Designing a minibinder for a Lachnospiraceae protein

The target is a nucleotidyltransferase domain-containing protein from Lachnospiraceae.

Target sequence: MNEINELLTKYIEEIKNIYGSNLAKIILFGSYARGDNKQGSDIDIMILVNISDDEAKEYQKELFNETYDFNMDNDVEINPMTHSRDLFEKWVNNYPFFYNIQKEGVVLYAA

Starting binder: MKEMEKEEIKELIAQFVKAAEELIEAEEELEKDPNNEEAKKRVEEAEEELDEILEIMEKYENLIGLASYLQWFLTRLGLRFKRKRNR

In silico complex, binder last:
């Protein structure tokens, strides 16, 4: 999808501005990654960072506000989640949710 | 990071389910009457309880994946629910 890729490229730049050098990877998952999305489907995004989940909490308000504005400006429903890369990798084979993100996800950005 | 014991996990999940049910019921009443102030308060209280439960789960390594899934799940129910501390 060329239109969605252009939109996600813009969103990735905002995420890079939020997390800076702490940003490790961004993964698209869910229906858009599988290709079975419908009109109005959420765009599910996993953001992996090189800091702990506790440290990442300091960025949650900014992420929410930027995503809210982006969604309103572009008439989309991006639904981001943030986790430590180390934590995600530690548990990826133990939690079906994380496993499916790794298995079916599309890497949009890697530092 | 700590791991939570099985019986505590069961109790926390039961609390989550109960709070989620309260949220669904309050949202349905608010859809019927958007000016229902009691329903608005019930939505806010249920969202706060869900946030507190998820915050507890996030402190334990063996619950982080579940907390992440449950947050995703609530959003997918179409409630447009977002955790208060993400704001």
């Amino acid at each position: 999808m060329n239109e969605i890729n252009e939109l996600l490229t813009k969103y990735i730049e905002e995420i890079k501005n939020i997390y800076g050098s702490n940003l490790a990877k961004i993964i698209l998952f869910g229906s858009y990654a599988r290709g079975d999305n419908k009109q109005g489907s959420d765009i599910d995004i996993m953001i992996l960072v090189n800091i702990s989940d506790d440290e990442a909490k300091e960025y949650q308000k900014e992420l929410f506000n930027e995503t809210y504005d982006f969604n309103m400006d572009n008439d989309v429903e991006i639904n981001p989640m943030t986790h430590s890369r180390d934590l995600f990798e530690k548990w990826v084979n133990n939690y079906p949710f994380f496993y499916n993100i790794q298995k079916e996800g599309v890497v949009l950005y890697a530092a | 990071m700590k791991e939570m014991e099985k019986e505590e996990i069961k109790e926390l999940i039961a609390q989550f389910v109960k709070a989620a049910e309260e949220l669904i019921e309050a949202e349905e009443e608010l859809e019927k009457d958007p000016n229902n102030e009691e329903a608005k308060k019930r939505v806010e209280e249920a969202e706060e309880e869900l946030d507190e439960i998820l915050e507890i789960m996030e402190k334990y390594e063996n619950l982080i994946g579940l907390a992440s899934y449950l947050q995703w799940f609530l959003t997918r129910l179409g409630l447009r629910f977002k955790r208060k501390r993400n704001r």

Every structure and binding outcome described here is a computational prediction rather than a measurement.

Binder N62 makes a backbone hydrogen bond to target Y95. What does the swap N62->Y do? Predicted affinity rises. The tyrosine keeps that bond and lies against target W91, so added aromatic contact probably explains the gain. This variant becomes the template, the design on which further swaps are made.

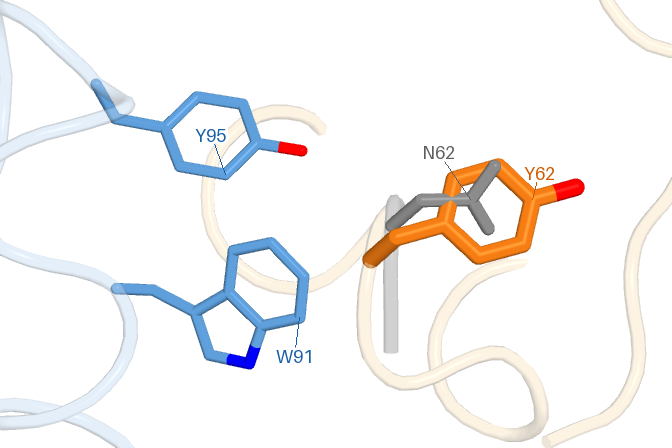
N62->Y beside target W91 and Y95, with the old side chain gray, the new one orange and target residues blue. In every panel, a dashed line is a polar contact in that particular model; only those that persist from model to model count as bonds in the text.

Binder S68 hydrogen-bonds to target H83 and touches F97 and F98, binder Y69 meets the same F97, and binder E58 has no steady partner. How do E58->D, S68->F and Y69->M fare together? The variant is predicted to bind worse. The phenylalanine reaches target M81 and L87, but the hydrogen bond goes and the binder shifts, perhaps to accommodate the ring.

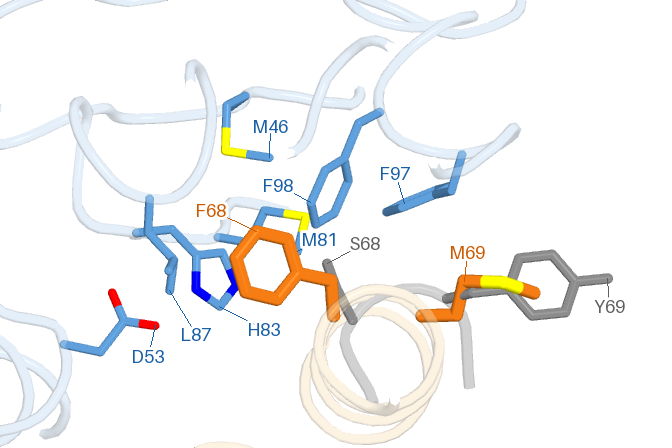
S68->F and Y69->M near target M81, H83, L87, F97 and F98.

Neither E58 nor F81 of the binder steadily touches the target. What follows from E58->M with F81->P? Predicted affinity falls. The new residues only graze target H83 and F64, respectively. A proline well inside a helix may distort it, though neither swap is tested alone.

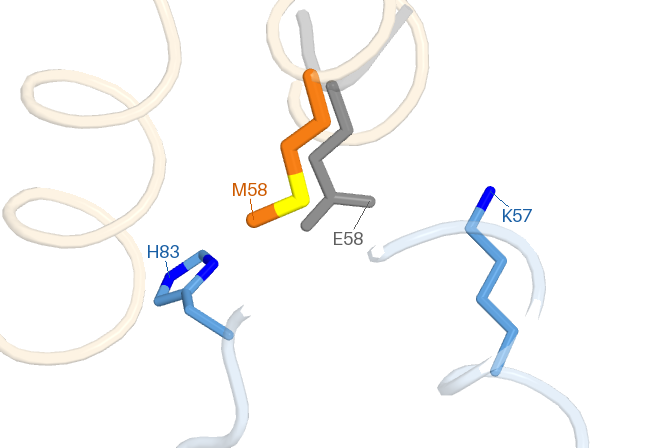
E58->M near target K57 and H83.

Binder E61 forms a salt bridge with target K90 and a hydrogen bond with W91, while binder R80 pairs with target E77. What about E61->H with R80->E? This is expected to be a much weaker binder, and it cannot be placed reliably on the target. Removing both charge pairs is a plausible cause.

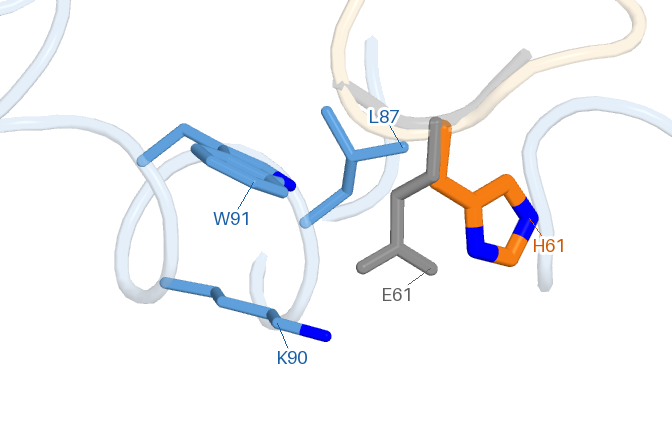
E61->H beside target L87, K90 and W91.

Binder G65 only brushes target Y95, F97 and F98, and binder E58 still lacks a partner. What happens with E58->R and G65->P? The pair is predicted to be beneficial, and both enter the template. The binder shifts, and the proline nestles against target W91, Y95 and F98. Since the arginine finds no steady contact, the likelier contributor is the proline, whose compact ring suits aromatic faces.

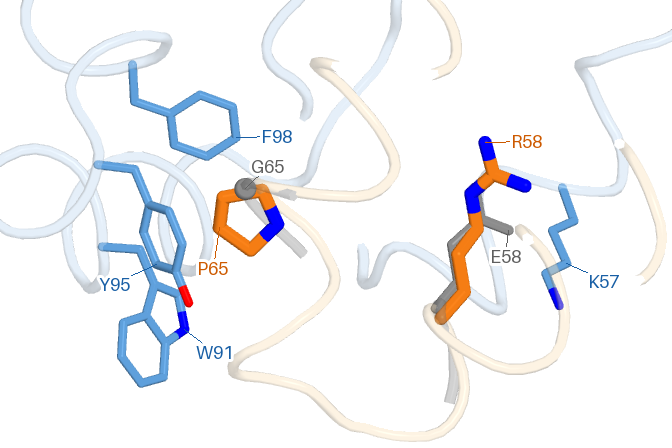
G65->P and E58->R with target K57, W91, Y95 and F98.

Binder T75 rests against target N79. Does T75->M change anything? It is predicted to be neutral. The longer side chain finds only the same partner, and the template keeps threonine.

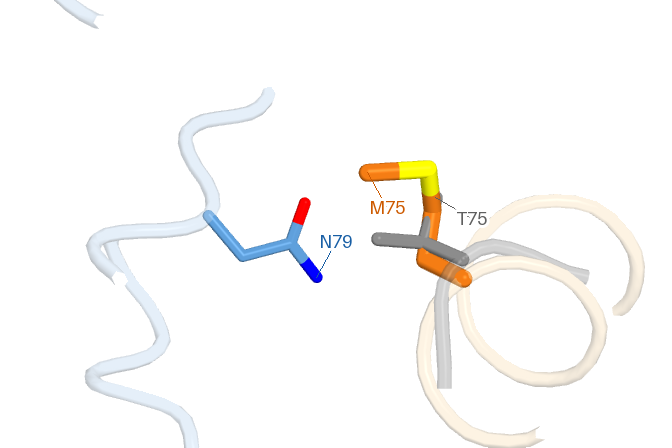
T75->M beside target N79.

How does the binder respond to S68->A, which removes the hydroxyl that bonds to target H83? Predicted affinity falls sharply. Alanine still touches that histidine, but the binder moves, and its residues 61, 62 and 65 lose packing against target K90, W91 and F98, respectively. The hydrogen bond may hold this arrangement in place.

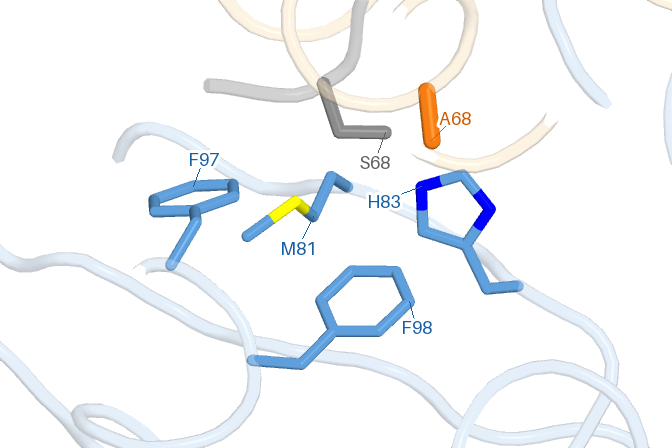
S68->A near target M81, H83, F97 and F98.

Binder W72 touches target F29 and F97 and hydrogen-bonds to D44; binder L79 touches target D42 and E77; binder R87 has no steady contact. Where do W72->Y, L79->Y and R87->V lead? Predicted affinity is about the same, so the template stands. Binder Y72 keeps the tryptophan's partners, suggesting that another aromatic hydrogen-bond donor can serve, and binder Y79 bonds to the backbone of target G40.

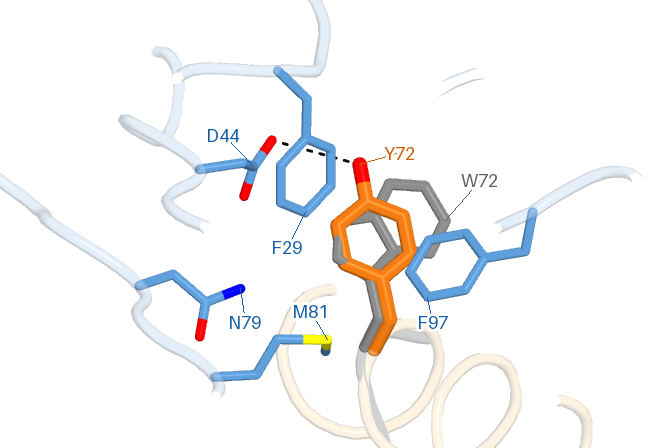
W72->Y among target F29, D44, N79, M81 and F97.

Binder P65 sits among the target's aromatic rings, binder S68 bonds to target H83, and binder N86 has no regular partner. What of P65->W, S68->E and N86->G? The set is predicted to be strongly deleterious, with no trustworthy arrangement of the complex. Larger side chains at 65 and 68 may crowd the site.

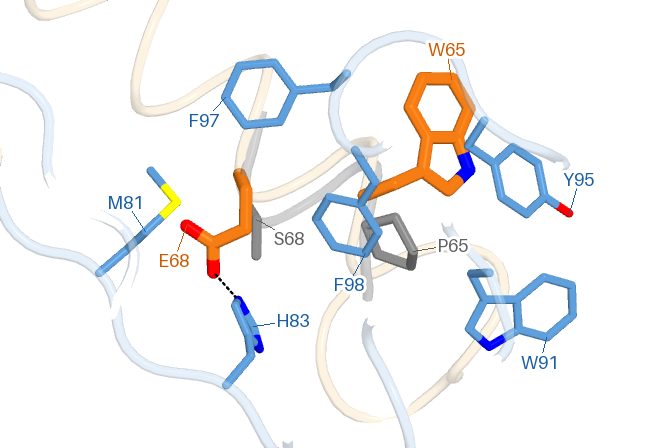
S68->E and P65->W near target H83, W91, Y95 and F98.

Binder I64 touches target L87, and binder L66 skims target Y95. What if both change along with the proline between them, as I64->H, P65->F and L66->F? Predicted affinity is far lower. No dependable placement emerges, so crowding by the adjacent rings is only a guess.

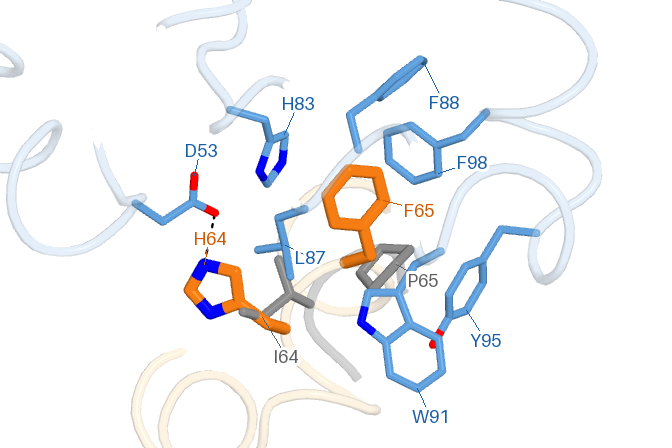
P65->F and I64->H near target H83, L87, W91, Y95 and F98.

What does P65->M do alone, putting a flexible chain where proline meets target W91, Y95 and F98? The variant is expected to be a weaker binder. Methionine gains target H83 and F88 but leaves W91. The new contacts apparently do not make up for the proline's fit or rigidity.

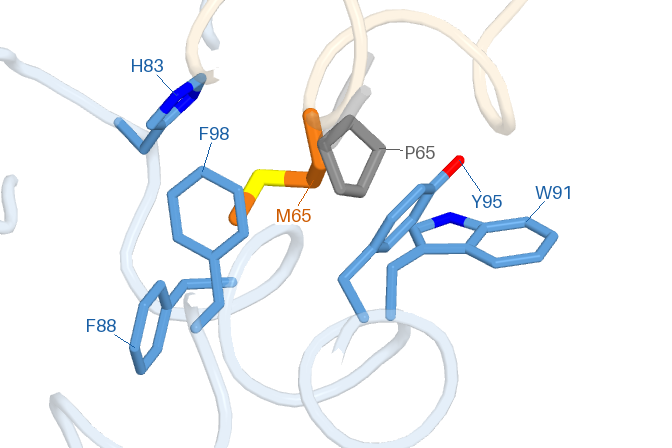
P65->M among target H83, F88, W91, Y95 and F98.

How does a small, branched residue fare in that aromatic cluster, with P65->V? It is predicted to bind much worse. Valine retains target Y95 and F98, but the binder shifts and its Y62 loses both target W91 and Y95. Proline may therefore help position its neighbours.

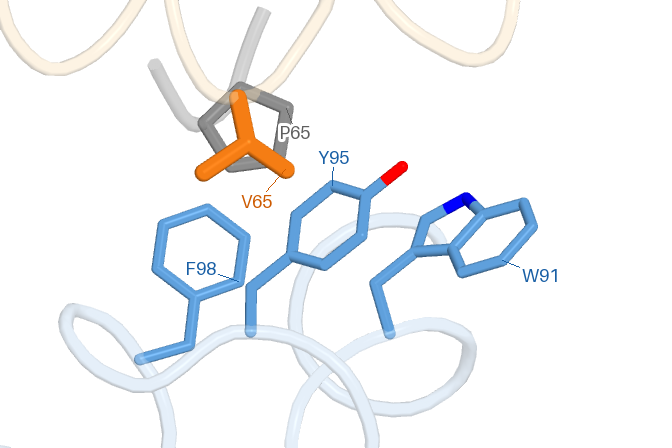
P65->V beside target W91, Y95 and F98.

Binder Y69 and W72 share target F97, the tryptophan also meets target F29 and D44, and binder N86 makes no steady contact. What comes of Y69->I, W72->T and N86->Y? Predicted affinity falls steeply, and the binder's position becomes uncertain. Threonine is probably too short to replace the tryptophan, although the other swaps may contribute.

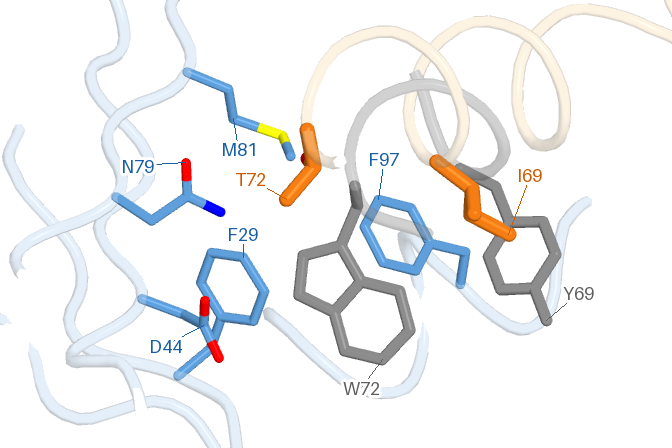
W72->T and Y69->I near target F29, D44, M81 and F97.

Binder E61 engages target K90 and W91, and binder S68 engages target H83. What is the effect of E61->I with S68->K? A far weaker binder is expected. There is no reliable complex to inspect, but the lost salt bridge and a long, charged chain at 68 could both matter.

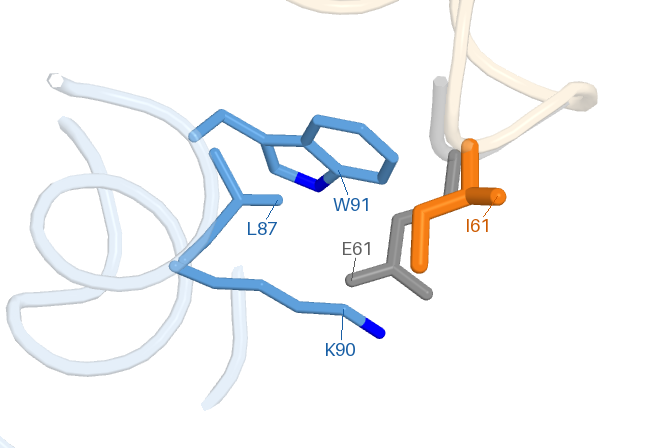
E61->I overlaid on the template's pose, with target L87, K90 and W91.

Binder R76 pairs with target D42 and D44, binder I64 touches target L87, and binder N35 lies in a loop without steady contact. How do N35->E, I64->S and R76->K compare with the template? Predicted affinity is lower. Lysine keeps both salt bridges and serine bonds to target D53, but the binder shifts and its W72 loses the hydrogen bond to target D44, which may be part of the cost.

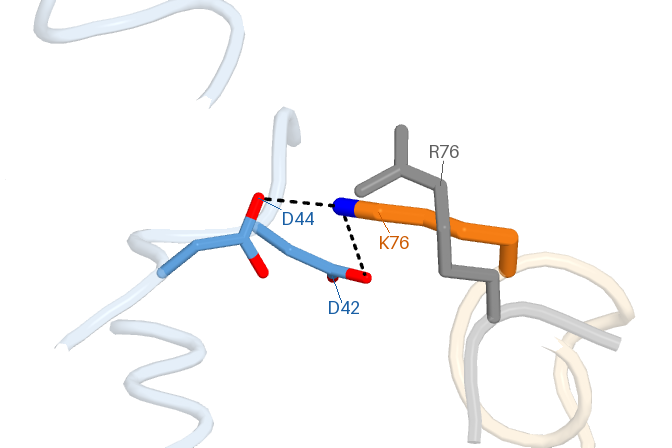
R76->K beside target D42 and D44.

Back at the binder proline that contacts target W91, Y95 and F98, what does P65->I bring? The swap is predicted to be highly deleterious, leaving no credible docking position. Like valine, isoleucine branches close to the backbone, a shape that may fit poorly here.

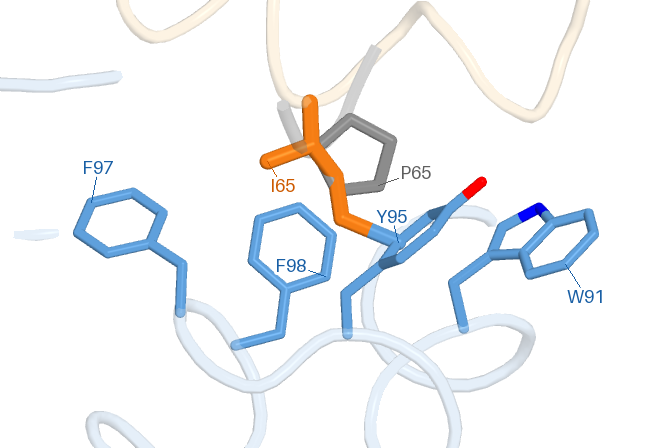
P65->I near target W91, Y95, F97 and F98.

Binder E55 and E61 form salt bridges with target K57 and K90, and binder S68 bonds to target H83. What results from E55->Y, E61->V and S68->T? The variant is predicted to bind far worse, and its placement is unresolved. Threonine retains a hydroxyl, but neither target lysine keeps its acidic partner, a possible reason.

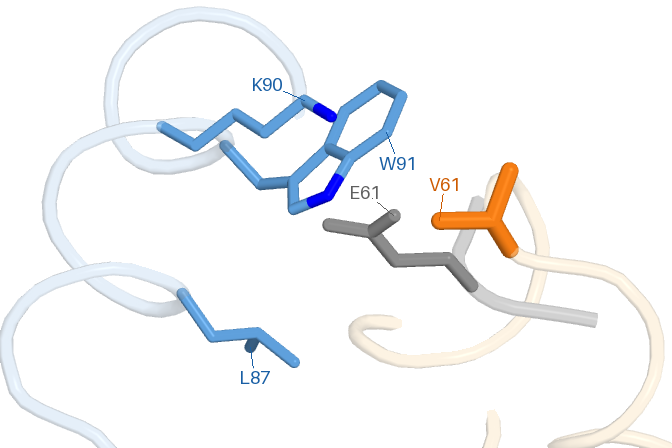
E61->V overlaid on the template's pose, with target L87, K90 and W91.

Binder I64, S68 and T75 contact target L87, H83 and N79, respectively. What happens when the familiar swaps I64->S, S68->A and T75->M come together? Predicted affinity is much higher, and all three join the template.

The binder settles differently. Its S64 hydrogen-bonds to target D53, its A68 rests on target H83, and its M75 now reaches the hydrophobic target residues L63, F64 and P80. Binder R58 also gains a salt bridge to target D54, despite the like charge of target K57 nearby. Alone, the alanine is predicted to be very deleterious and the methionine neutral, so the swaps seem to depend on one another. Perhaps giving up the bond to target H83 permits a position that the new serine and methionine stabilize.

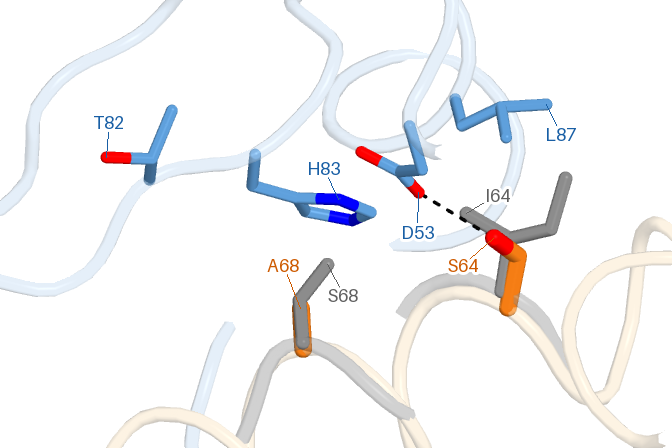
S68->A and I64->S near target D53, T82, H83 and L87, with the earlier binder overlaid on the variant's pose.

Binder W72 now lies against target F29, D44, M81 and F97 and bonds to the backbone of target N79. Binder R76 pairs with target D42 and touches N79. What do W72->F and R76->K do? Predicted affinity is far lower. Phenylalanine keeps the packing and lysine pairs with target D42 and D44, but neither holds target N79. The missing hydrogen-bond donor at 72 may matter, though the swaps are not separated.

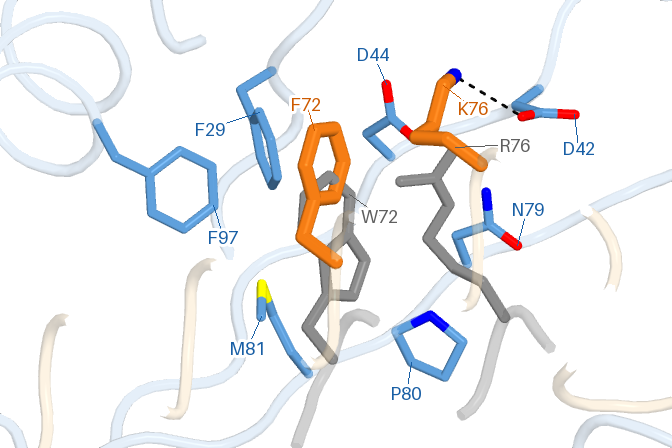
W72->F and R76->K among target F29, D42, D44, N79, M81 and F97.

The best design overall carries E58->R, N62->Y, I64->S, G65->P, S68->A and T75->M. Its interface is modelled with confidence, and it is predicted to bind far better than the starting binder.

Final binder: MKEMEKEEIKELIAQFVKAAEELIEAEEELEKDPNNEEAKKRVEEAEEELDEILEIMRKYEYLSPLAAYLQWFLMRLGLRFKRKRNR

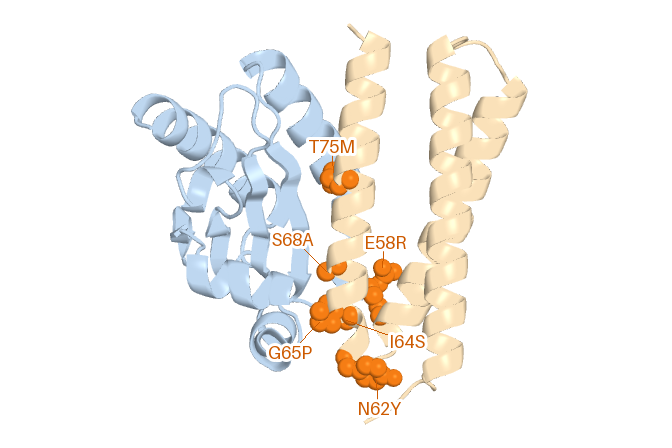
The final complex, with the target pale blue, the binder pale orange and side chains that differ from the start as orange spheres.

The predictions favor an interface carried mainly by one binder helix. Near its start, they favor tyrosine at 62 and proline at 65 against target W91 and Y95, with glutamate at 61 facing target K90. Serine at 64, alanine at 68 and methionine at 75 are favored as a set, offering a hydrogen bond to target D53, a small surface for target H83 and a hydrophobic chain for target L63, F64 and P80. Binder position 72 appears to need an aromatic ring that can donate a hydrogen bond, while binder arginines at 58, 76, 80 and 83 meet target aspartates.

The predictions argue against replacing the binder's P65. More tentatively, since these swaps come in groups, they also disfavor bulky or charged residues at 68, loss of the acid at 61, lysine at 76 and proline at 81. Alanine at 68 is favored only with its companion swaps, so its effect alone is a poor guide to its value in a combination.